The target is a DUF1830 domain-containing protein from an unclassified Leptolyngbyaceae.

Target sequence: MVIERITCYYANTSSQIQVIRIANVTDWYFERILFPGQRLMFEAPAEAQLEIYANAALINEILCGQLEVRSPETVASPLA

Starting antibody Fv, with VH and VL each numbered sequentially: VH: EVQLVESGGGLVQPGGSLRLSCAASGFDLDGYRMHWVRQAPGKGLEWVASINSNTGTTYYADSVKGRFTISADTSKNTAYLQMNSLRAEDTAVYYCARDLKRGGLEYWGQGTLVTVSS VL: DIQMTQSPSSLSASVGDRVTITCRASQSISNALAWYQQKPGKAPKLLIYSTDTLQSGVPSRFSGSRSGTDFTLTISSLQPEDFATYYCQQTYSIRPTFGQGTKVEIK

Co-folded model of the target and the binder:
Amino acid sequence: MVIERITCYYANTSSQIQVIRIANVTDWYFERILFPGQRLMFEAPAEAQLEIYANAALINEILCGQLEVRSPETVASPLA
Amino acid sequence: EVQLVESGGGLVQPGGSLRLSCAASGFDLDGYRMHWVRQAPGKGLEWVASINSNTGTTYYADSVKGRFTISADTSKNTAYLQMNSLRAEDTAVYYCARDLKRGGLEYWGQGTLVTVSS
Amino acid sequence: DIQMTQSPSSLSASVGDRVTITCRASQSISNALAWYQQKPGKAPKLLIYSTDTLQSGVPSRFSGSRSGTDFTLTISSLQPEDFATYYCQQTYSIRPTFGQGTKVEIK
Repeated sequence: MVIERITCYYANTSSQIQVIRIANVTDWYFERILFPGQRLMFEAPAEAQLEIYANAALINEILCGQLEVRSPETVASPLA
Repeated sequence: EVQLVESGGGLVQPGGSLRLSCAASGFDLDGYRMHWVRQAPGKGLEWVASINSNTGTTYYADSVKGRFTISADTSKNTAYLQMNSLRAEDTAVYYCARDLKRGGLEYWGQGTLVTVSS
Repeated sequence: DIQMTQSPSSLSASVGDRVTITCRASQSISNALAWYQQKPGKAPKLLIYSTDTLQSGVPSRFSGSRSGTDFTLTISSLQPEDFATYYCQQTYSIRPTFGQGTKVEIK
């Protein structure tokens, strides 16, 4: 079975350390620590939800489909 | 065919309570994020509450936090909004809606009117 | 919460006019923006999601675009059925806030 996979982009634009993780897809293991200003490209199933933790609290759940990278020109540096 | 049907609206006095229901058909509620959005007469749309039906995690607008409780019963395929300590400013049409996996509220119910007045 | 500032609050236009509505997010939301049309007495209807993707059944005269945190809905040639109120919504977070709305009226 082929699961649709997308390339995602996320940036920690806050002043706090964040832990981001995906926990809603069976056998998909993803967790990263992002310092303020740090950004990351990653692959995810289209149905994945990215959990955002700051100060050990879940502060957001973002649909990975919302983070899908368009062309390289559309991703360049609008993130400051 | 996906459908969402709200019910439970009505007239209530300030300080009173109501429970709204959102019956889903054509999909299983489990696995979706569900939202309540309200619209006061002549005003714009206001997000009220969200639930992740998989995890049971809930989120509330500051204007309703501590007074409203969103929940879901997957065995009945129904989402709920328990509204307590109602105020006149809670008067609105209340819609339930389901997220697309890429975002956006594709499916909305018809709305149910809640009127809070003496 | 992410604030969505929508403008104008209302506009008057004639059939055939090009109409532009803008929405600004208080922080980066990537491409996670939706546009809705609402007619009196009805639930909102999704027009566009992910900034510029037309929902099924939406006429091609509707389009969306983005510059940074500024988002635009364009109706290329206004039709009689397009007189309605339009809302933007950020879909970036599970707390999906709306703009204040733009009423499009017939001149």

Every structure and binding outcome here is a prediction from a modeled interface, and none has been measured.

The first variant changes VH tyrosine 59 to lysine and VL serine 93 to alanine. The tyrosine, in CDR-H2, hydrogen-bonds to target Glu61 and lies against it, while the CDR-L3 serine only grazes target Asn60 and Glu61. Consider this pair, which is predicted to worsen binding. The model cannot place the variant reliably, so there are no new contacts to read. A lysine beside a glutamate sounds attractive, but it may be a poor substitute for a rigid ring. Either mutation could be responsible, and the starting design remains the incumbent.

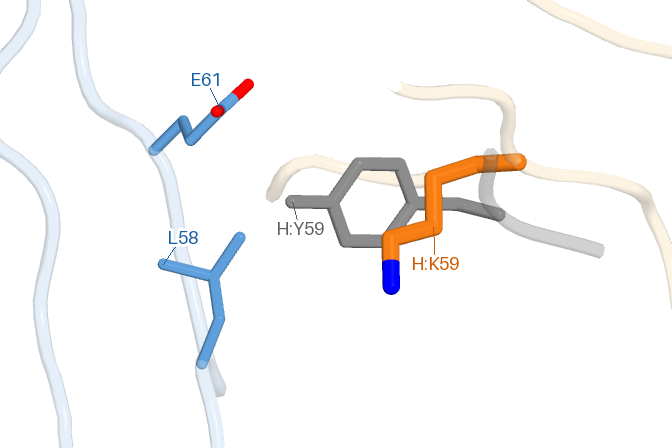
VH tyrosine 59 to lysine beside target Leu58 and Glu61, with the old side chain gray, the new one orange and target residues blue. In every panel, a dashed line is a polar contact in that particular model; the text counts only contacts that most of the models share.

Next comes VL tyrosine 92 to arginine, in CDR-L3, where the ring rests on target Ile62 and Leu67. Here's my read of the prediction: probably a loss in affinity. The modeled arrangement is again uncertain, but this time there is only one mutation to blame. Those nonpolar neighbors likely suit an aromatic ring better than a charged group that prefers water. The tyrosine stays.

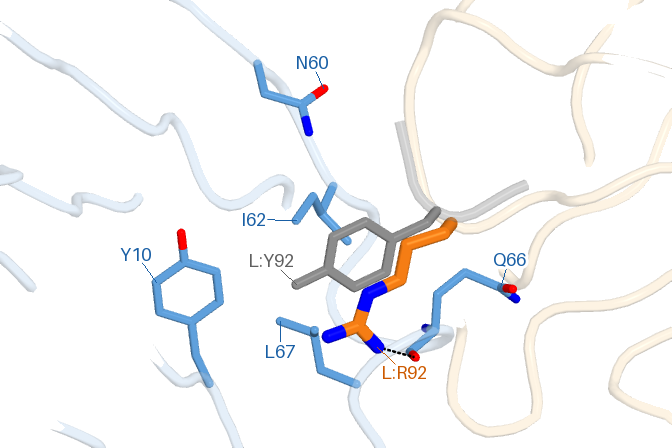
VL tyrosine 92 to arginine, with target Ile62, Gln66 and Leu67.

In CDR-L1, VL asparagine 31 goes to glutamine and VL alanine 32 to threonine. They lie against target Arg70 and Gln66, respectively. In this variant, predicted recognition of the target is poorer than in the incumbent. Both contacts survive, and the glutamine adds a hydrogen bond to the backbone of target Glu68. Meanwhile, a backbone hydrogen bond to target Gln66 appears at VL Thr91 and disappears at VH Arg102. The extra bulk may shift the loops, though the contacts do not clearly explain the loss. Neither mutation is kept.

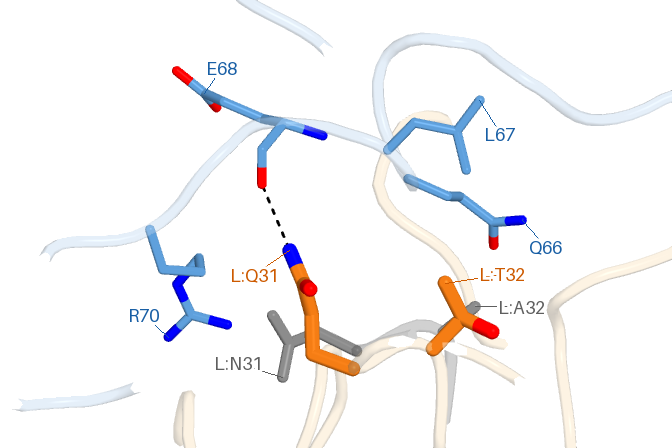
VL asparagine 31 to glutamine and VL alanine 32 to threonine, with target Gln66, Glu68 and Arg70.

In the same loop, the next variant takes VL serine 28 to phenylalanine and VL serine 30 to glutamine. The serines only brush target Leu79 and Gln66, respectively. Consider this combination, which tends to improve binding in the model. The phenylalanine meets target Tyr9, and the glutamine lies along target Leu67 and hydrogen-bonds to its backbone, although VL Ile94 loses its packing against target Glu61. Longer side chains plausibly reach surface that the serines could not. Both mutations enter the incumbent and share the credit.

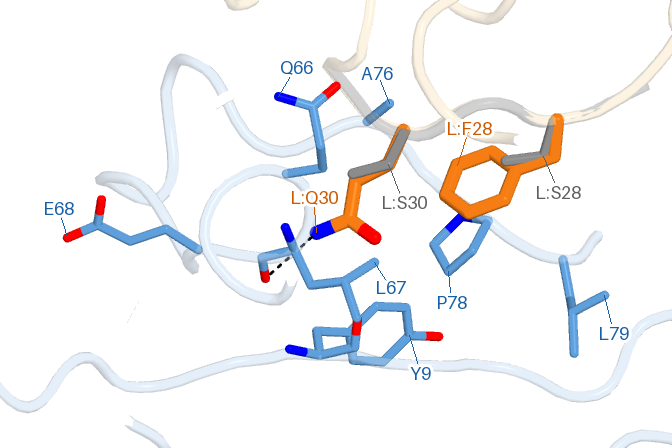
VL serine 28 to phenylalanine and VL serine 30 to glutamine, with target Tyr9, Gln66, Leu67 and Leu79.

Now VH threonine 57 becomes arginine. This CDR-H2 threonine makes only glancing contact with target Leu58 and Glu61. My read on the modeled mutation is a probable gain in affinity. The arginine forms salt bridges with target Glu51 and Glu61 and leans on Leu58, all on strands. Its length and broad, positively charged tip seem well matched to this acidic patch, despite the like charge of target Arg21 nearby. It is carried forward.

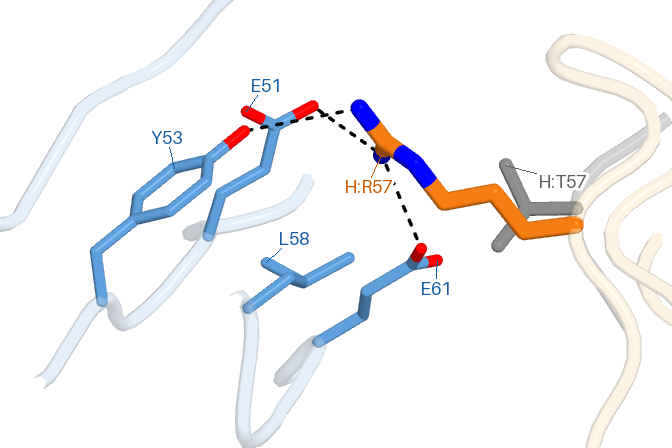
VH threonine 57 to arginine, with target Glu51, Leu58 and Glu61.

The following variant pairs VH tyrosine 59 to histidine with VL aspartate 52 to asparagine. The tyrosine bonds to and rests against target Glu61, and the CDR-L2 aspartate forms a salt bridge with target Arg70. Here, computed recognition is poorer than in the incumbent. The histidine keeps the hydrogen bond but not the packing, the new asparagine offers Arg70 only a neutral hydrogen bond, and VH Asn52 loses its bond to Glu61. Conservative substitutions can evidently weaken contacts without removing them, though the cost cannot be divided between these two. Both are dropped.

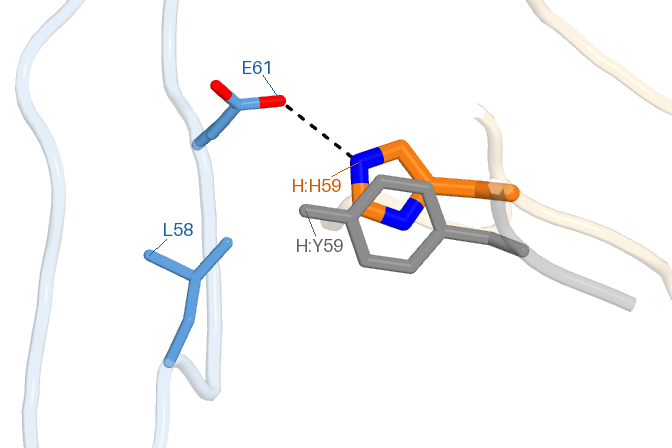
VH tyrosine 59 to histidine, with target Leu58 and Glu61.

Next are VL phenylalanine 28 to arginine and VL threonine 53 to methionine. In the incumbent's model the phenylalanine now sits against target Thr13, and the CDR-L2 threonine skims target Arg70. Consider these mutations, which are expected to leave binding about where it is. The arginine finds no lasting partner, and the methionine stays as peripheral as the threonine. VL Gln30 also lets go of target Leu67, and VL Tyr92 loses a backbone hydrogen bond to target Asn60. The contacts do not explain why this costs so little, but the ring at VL 28 appears dispensable. The incumbent stands.

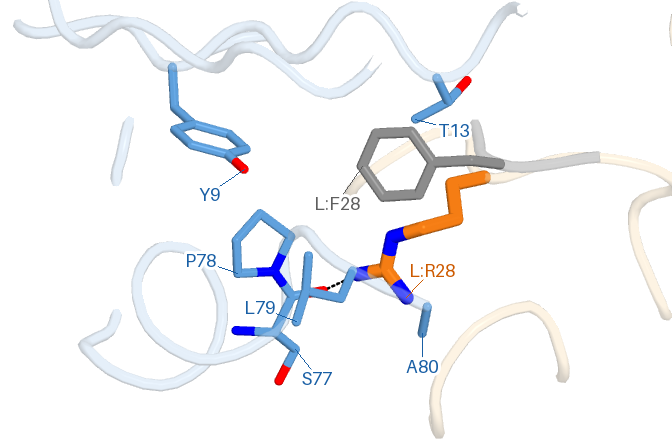
VL phenylalanine 28 to arginine, with target Tyr9, Thr13 and Leu79.

Another variant changes VL glutamine 30 to glycine and VL aspartate 52 to serine. The glutamine holds target Leu67 through packing and a backbone hydrogen bond, and the aspartate pairs with target Arg70. Here's my read: the model points to a large loss in affinity. Neither replacement keeps a steady contact, and backbone hydrogen bonds vanish from VL Ser50 to target Arg70, VL Thr91 to target Gln66, and VL Tyr92 to target Asn60. Shortening both side chains seems to loosen the light chain's whole grip, so the variant is discarded.

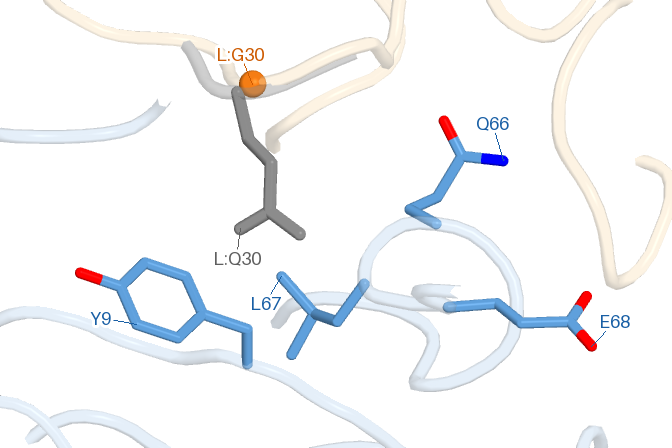
VL glutamine 30 to glycine, with target Tyr9, Gln66, Leu67 and Glu68.

On the heavy chain, VH asparagine 54 goes to isoleucine and VH aspartate 99 to threonine. The CDR-H2 asparagine grazes target Asn24 and Gln49, and the CDR-H3 aspartate grazes target Leu63. In this variant, predicted recognition is improved over the incumbent. The new residues touch the target just as lightly, but VH Arg33 gains a hydrogen bond to target Gln49, and both it and VH Arg57 settle against target Glu61. The effect is probably indirect: removing a negative charge near an acidic target may help, as may a subtle change in loop shape. Both mutations are kept.

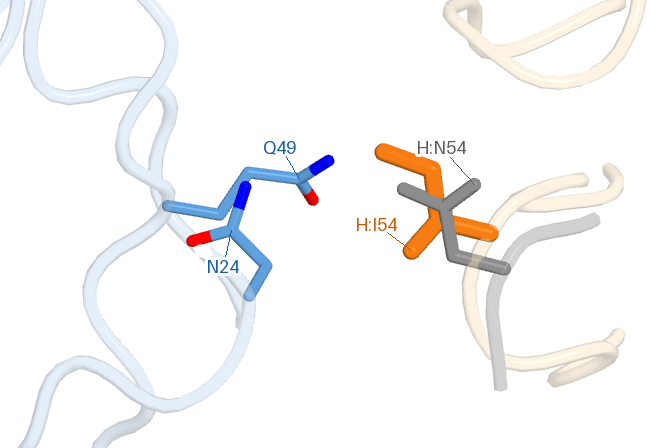
VH asparagine 54 to isoleucine, with target Asn24 and Gln49.

Then come VH asparagine 52 to glutamine and VH glycine 103 to glutamate. The CDR-H2 asparagine hydrogen-bonds to target Gln49 and Glu61, while the CDR-H3 glycine hardly meets target Leu63 and Gln66. Consider this pairing, which is predicted to worsen binding sharply. The glutamine loses the asparagine's bonds, and the glutamate presses against Leu63 and Gln66. VH Arg33 loses its hold on target Glu61, and VL Gln30 loses a bond to the backbone of target Tyr9. An overlong amide and a charged side chain in a tight spot could each disturb the fit. The incumbent is unchanged.

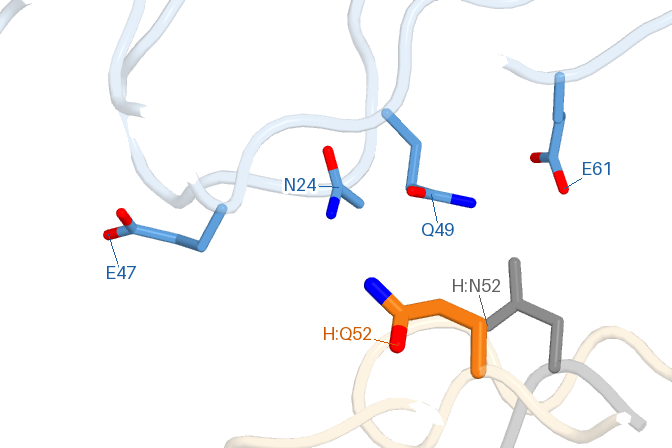
VH asparagine 52 to glutamine, with target Asn24, Glu47, Gln49 and Glu61.

The next mutations are VH arginine 33 to lysine and VH arginine 57 to lysine. The former, in CDR-H1, hydrogen-bonds to target Gln49 and the Glu61 backbone and lies across Glu61 and Leu63. The latter bridges target Glu51 and Glu61 and leans on Leu58. My read on the computed result is a probable loss in affinity. VH Lys33 merely brushes its neighbors, and VH Lys57 retains only the Leu58 contact. Charge is conserved, so what is missing is likely arginine's reach and flat, hydrogen-bonding guanidinium group. Both arginines stay.

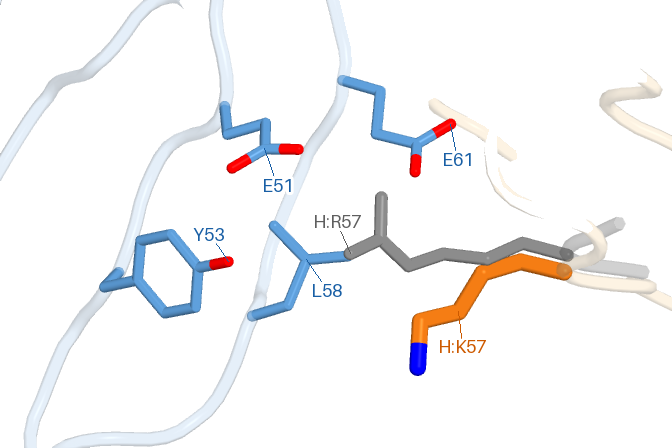
VH arginine 57 to lysine, with target Glu51, Leu58 and Glu61.

Now VH isoleucine 54 becomes threonine and VL phenylalanine 28 becomes glutamate. The isoleucine skirts target Asn24 and Gln49, and the phenylalanine rests on target Thr13. In this variant, modeled recognition is about equal to the incumbent's. Each replacement makes much the same contacts as its predecessor. Both positions therefore look tolerant, and the earlier gains probably do not depend on these particular hydrophobic side chains. Neither mutation is adopted.

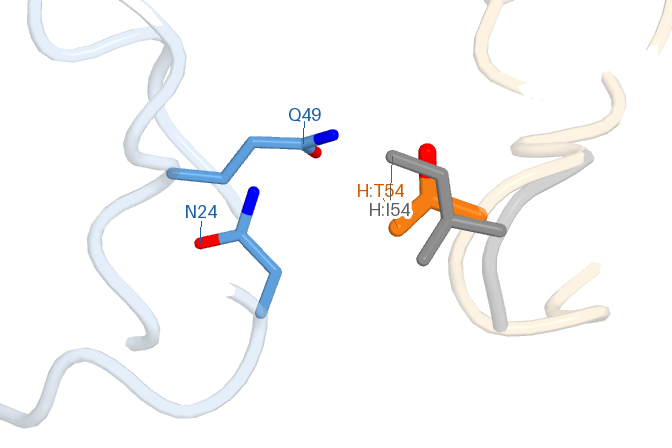
VH isoleucine 54 to threonine, with target Asn24 and Gln49.

A single mutation returns VH arginine 57 to threonine, at the position that engages target Glu51, Leu58 and Glu61. Consider this reversion, which tends to worsen predicted binding. The threonine only skims Glu61, with no salt bridges and no packing against Leu58. Tested alone in both directions, arginine comes out ahead, apparently because it reaches across the acidic patch. It remains in the incumbent.

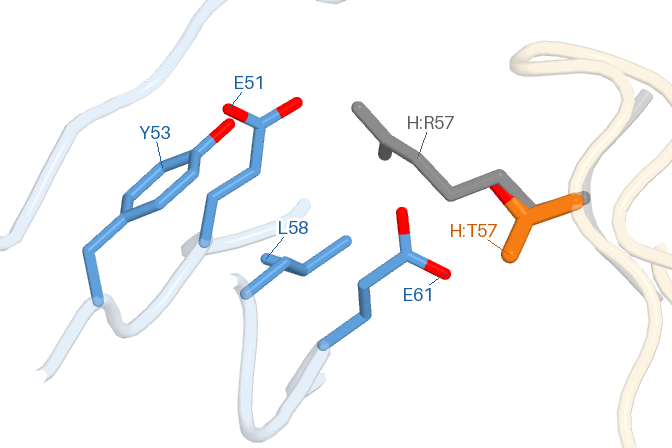
VH arginine 57 to threonine, with target Glu51, Leu58 and Glu61.

Next is VH glycine 103 to alanine, where the glycine makes only faint contact with target Leu63 and Gln66. Here's my read of the model: probably a loss in affinity. The added methyl group meets Gln66, while VH Arg33 stops packing against target Glu61, as it also does in the variant with glutamate here. This position may lack room for a side chain, or the loop may need glycine's backbone freedom. The glycine is retained.

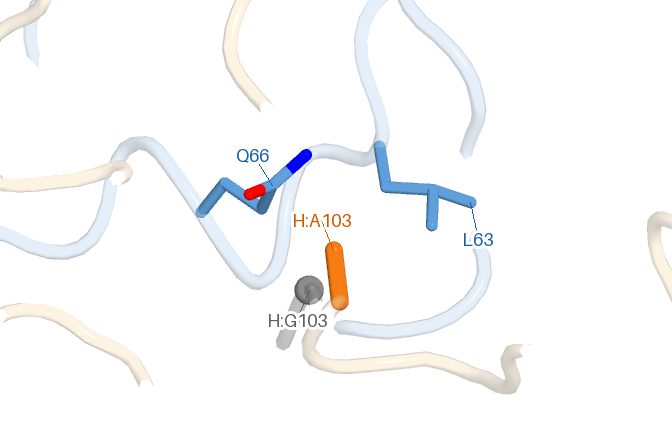
VH glycine 103 to alanine, with target Leu63 and Gln66.

Another variant combines VH arginine 102 to histidine with VL threonine 51 to alanine. The CDR-H3 arginine forms salt bridges with target Glu4 and Glu68 and lies against Gly65, while the CDR-L2 threonine grazes target Arg70. With these mutations, predicted recognition is roughly equal to the incumbent's. The histidine only brushes target Leu63 and Gln66, the alanine has no steady contact, and VL Asn31 stops packing against Arg70. The contacts alone would suggest a loss. Perhaps these salt bridges to target loops add little once the cost of shedding water is paid. The incumbent stays.

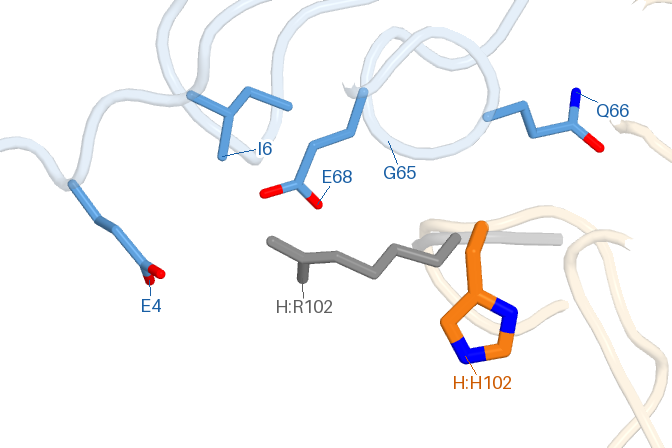
VH arginine 102 to histidine, with target Glu4, Gly65, Gln66 and Glu68.

The best design carries VH Ile54, Arg57 and Thr99 with VL Phe28 and Gln30. It is predicted to bind far better than the start, with a confidently modeled interface.

Final sequence: VH: EVQLVESGGGLVQPGGSLRLSCAASGFDLDGYRMHWVRQAPGKGLEWVASINSITGRTYYADSVKGRFTISADTSKNTAYLQMNSLRAEDTAVYYCARTLKRGGLEYWGQGTLVTVSS VL: DIQMTQSPSSLSASVGDRVTITCRASQFIQNALAWYQQKPGKAPKLLIYSTDTLQSGVPSRFSGSRSGTDFTLTISSLQPEDFATYYCQQTYSIRPTFGQGTKVEIK

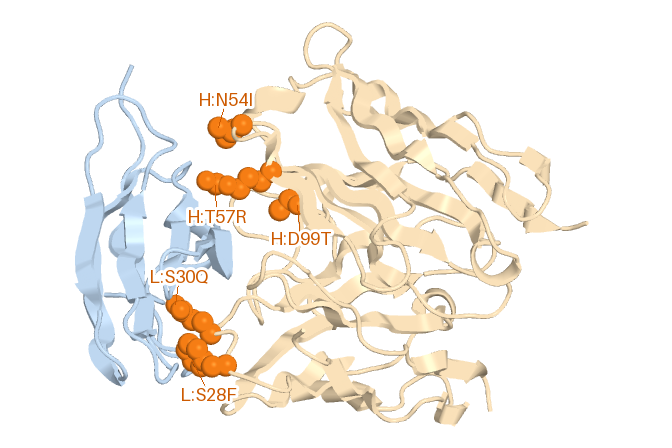
The whole final complex, with the target pale blue, the binder pale orange and side chains that differ from the start shown as orange spheres.

The predictions favor a binder that surrounds target Glu61 and its strand neighbors Gln49 and Glu51 with hydrogen-bond donors and positive charge. Arginine at VH 57 has the clearest support. Arginine at VH 33, a short amide at VH 52 and tyrosine at VH 59 complete that network, though each is tested only alongside another mutation. On the light chain, the models favor an aromatic ring at VL 92 against target Ile62 and, with less direct evidence, glutamine at VL 30 reaching target Leu67 and aspartate at VL 52 pairing with target Arg70.

VL 28 and VH 54 appear to accept varied side chains, and the salt bridges of VH Arg102 seem optional. The predictions argue against adding a side chain at VH 103, putting arginine at VL 92, enlarging VL 31 and 32 together, shortening VL 30 and 52 together, or assuming that lysines can stand in for the arginines around target Glu61.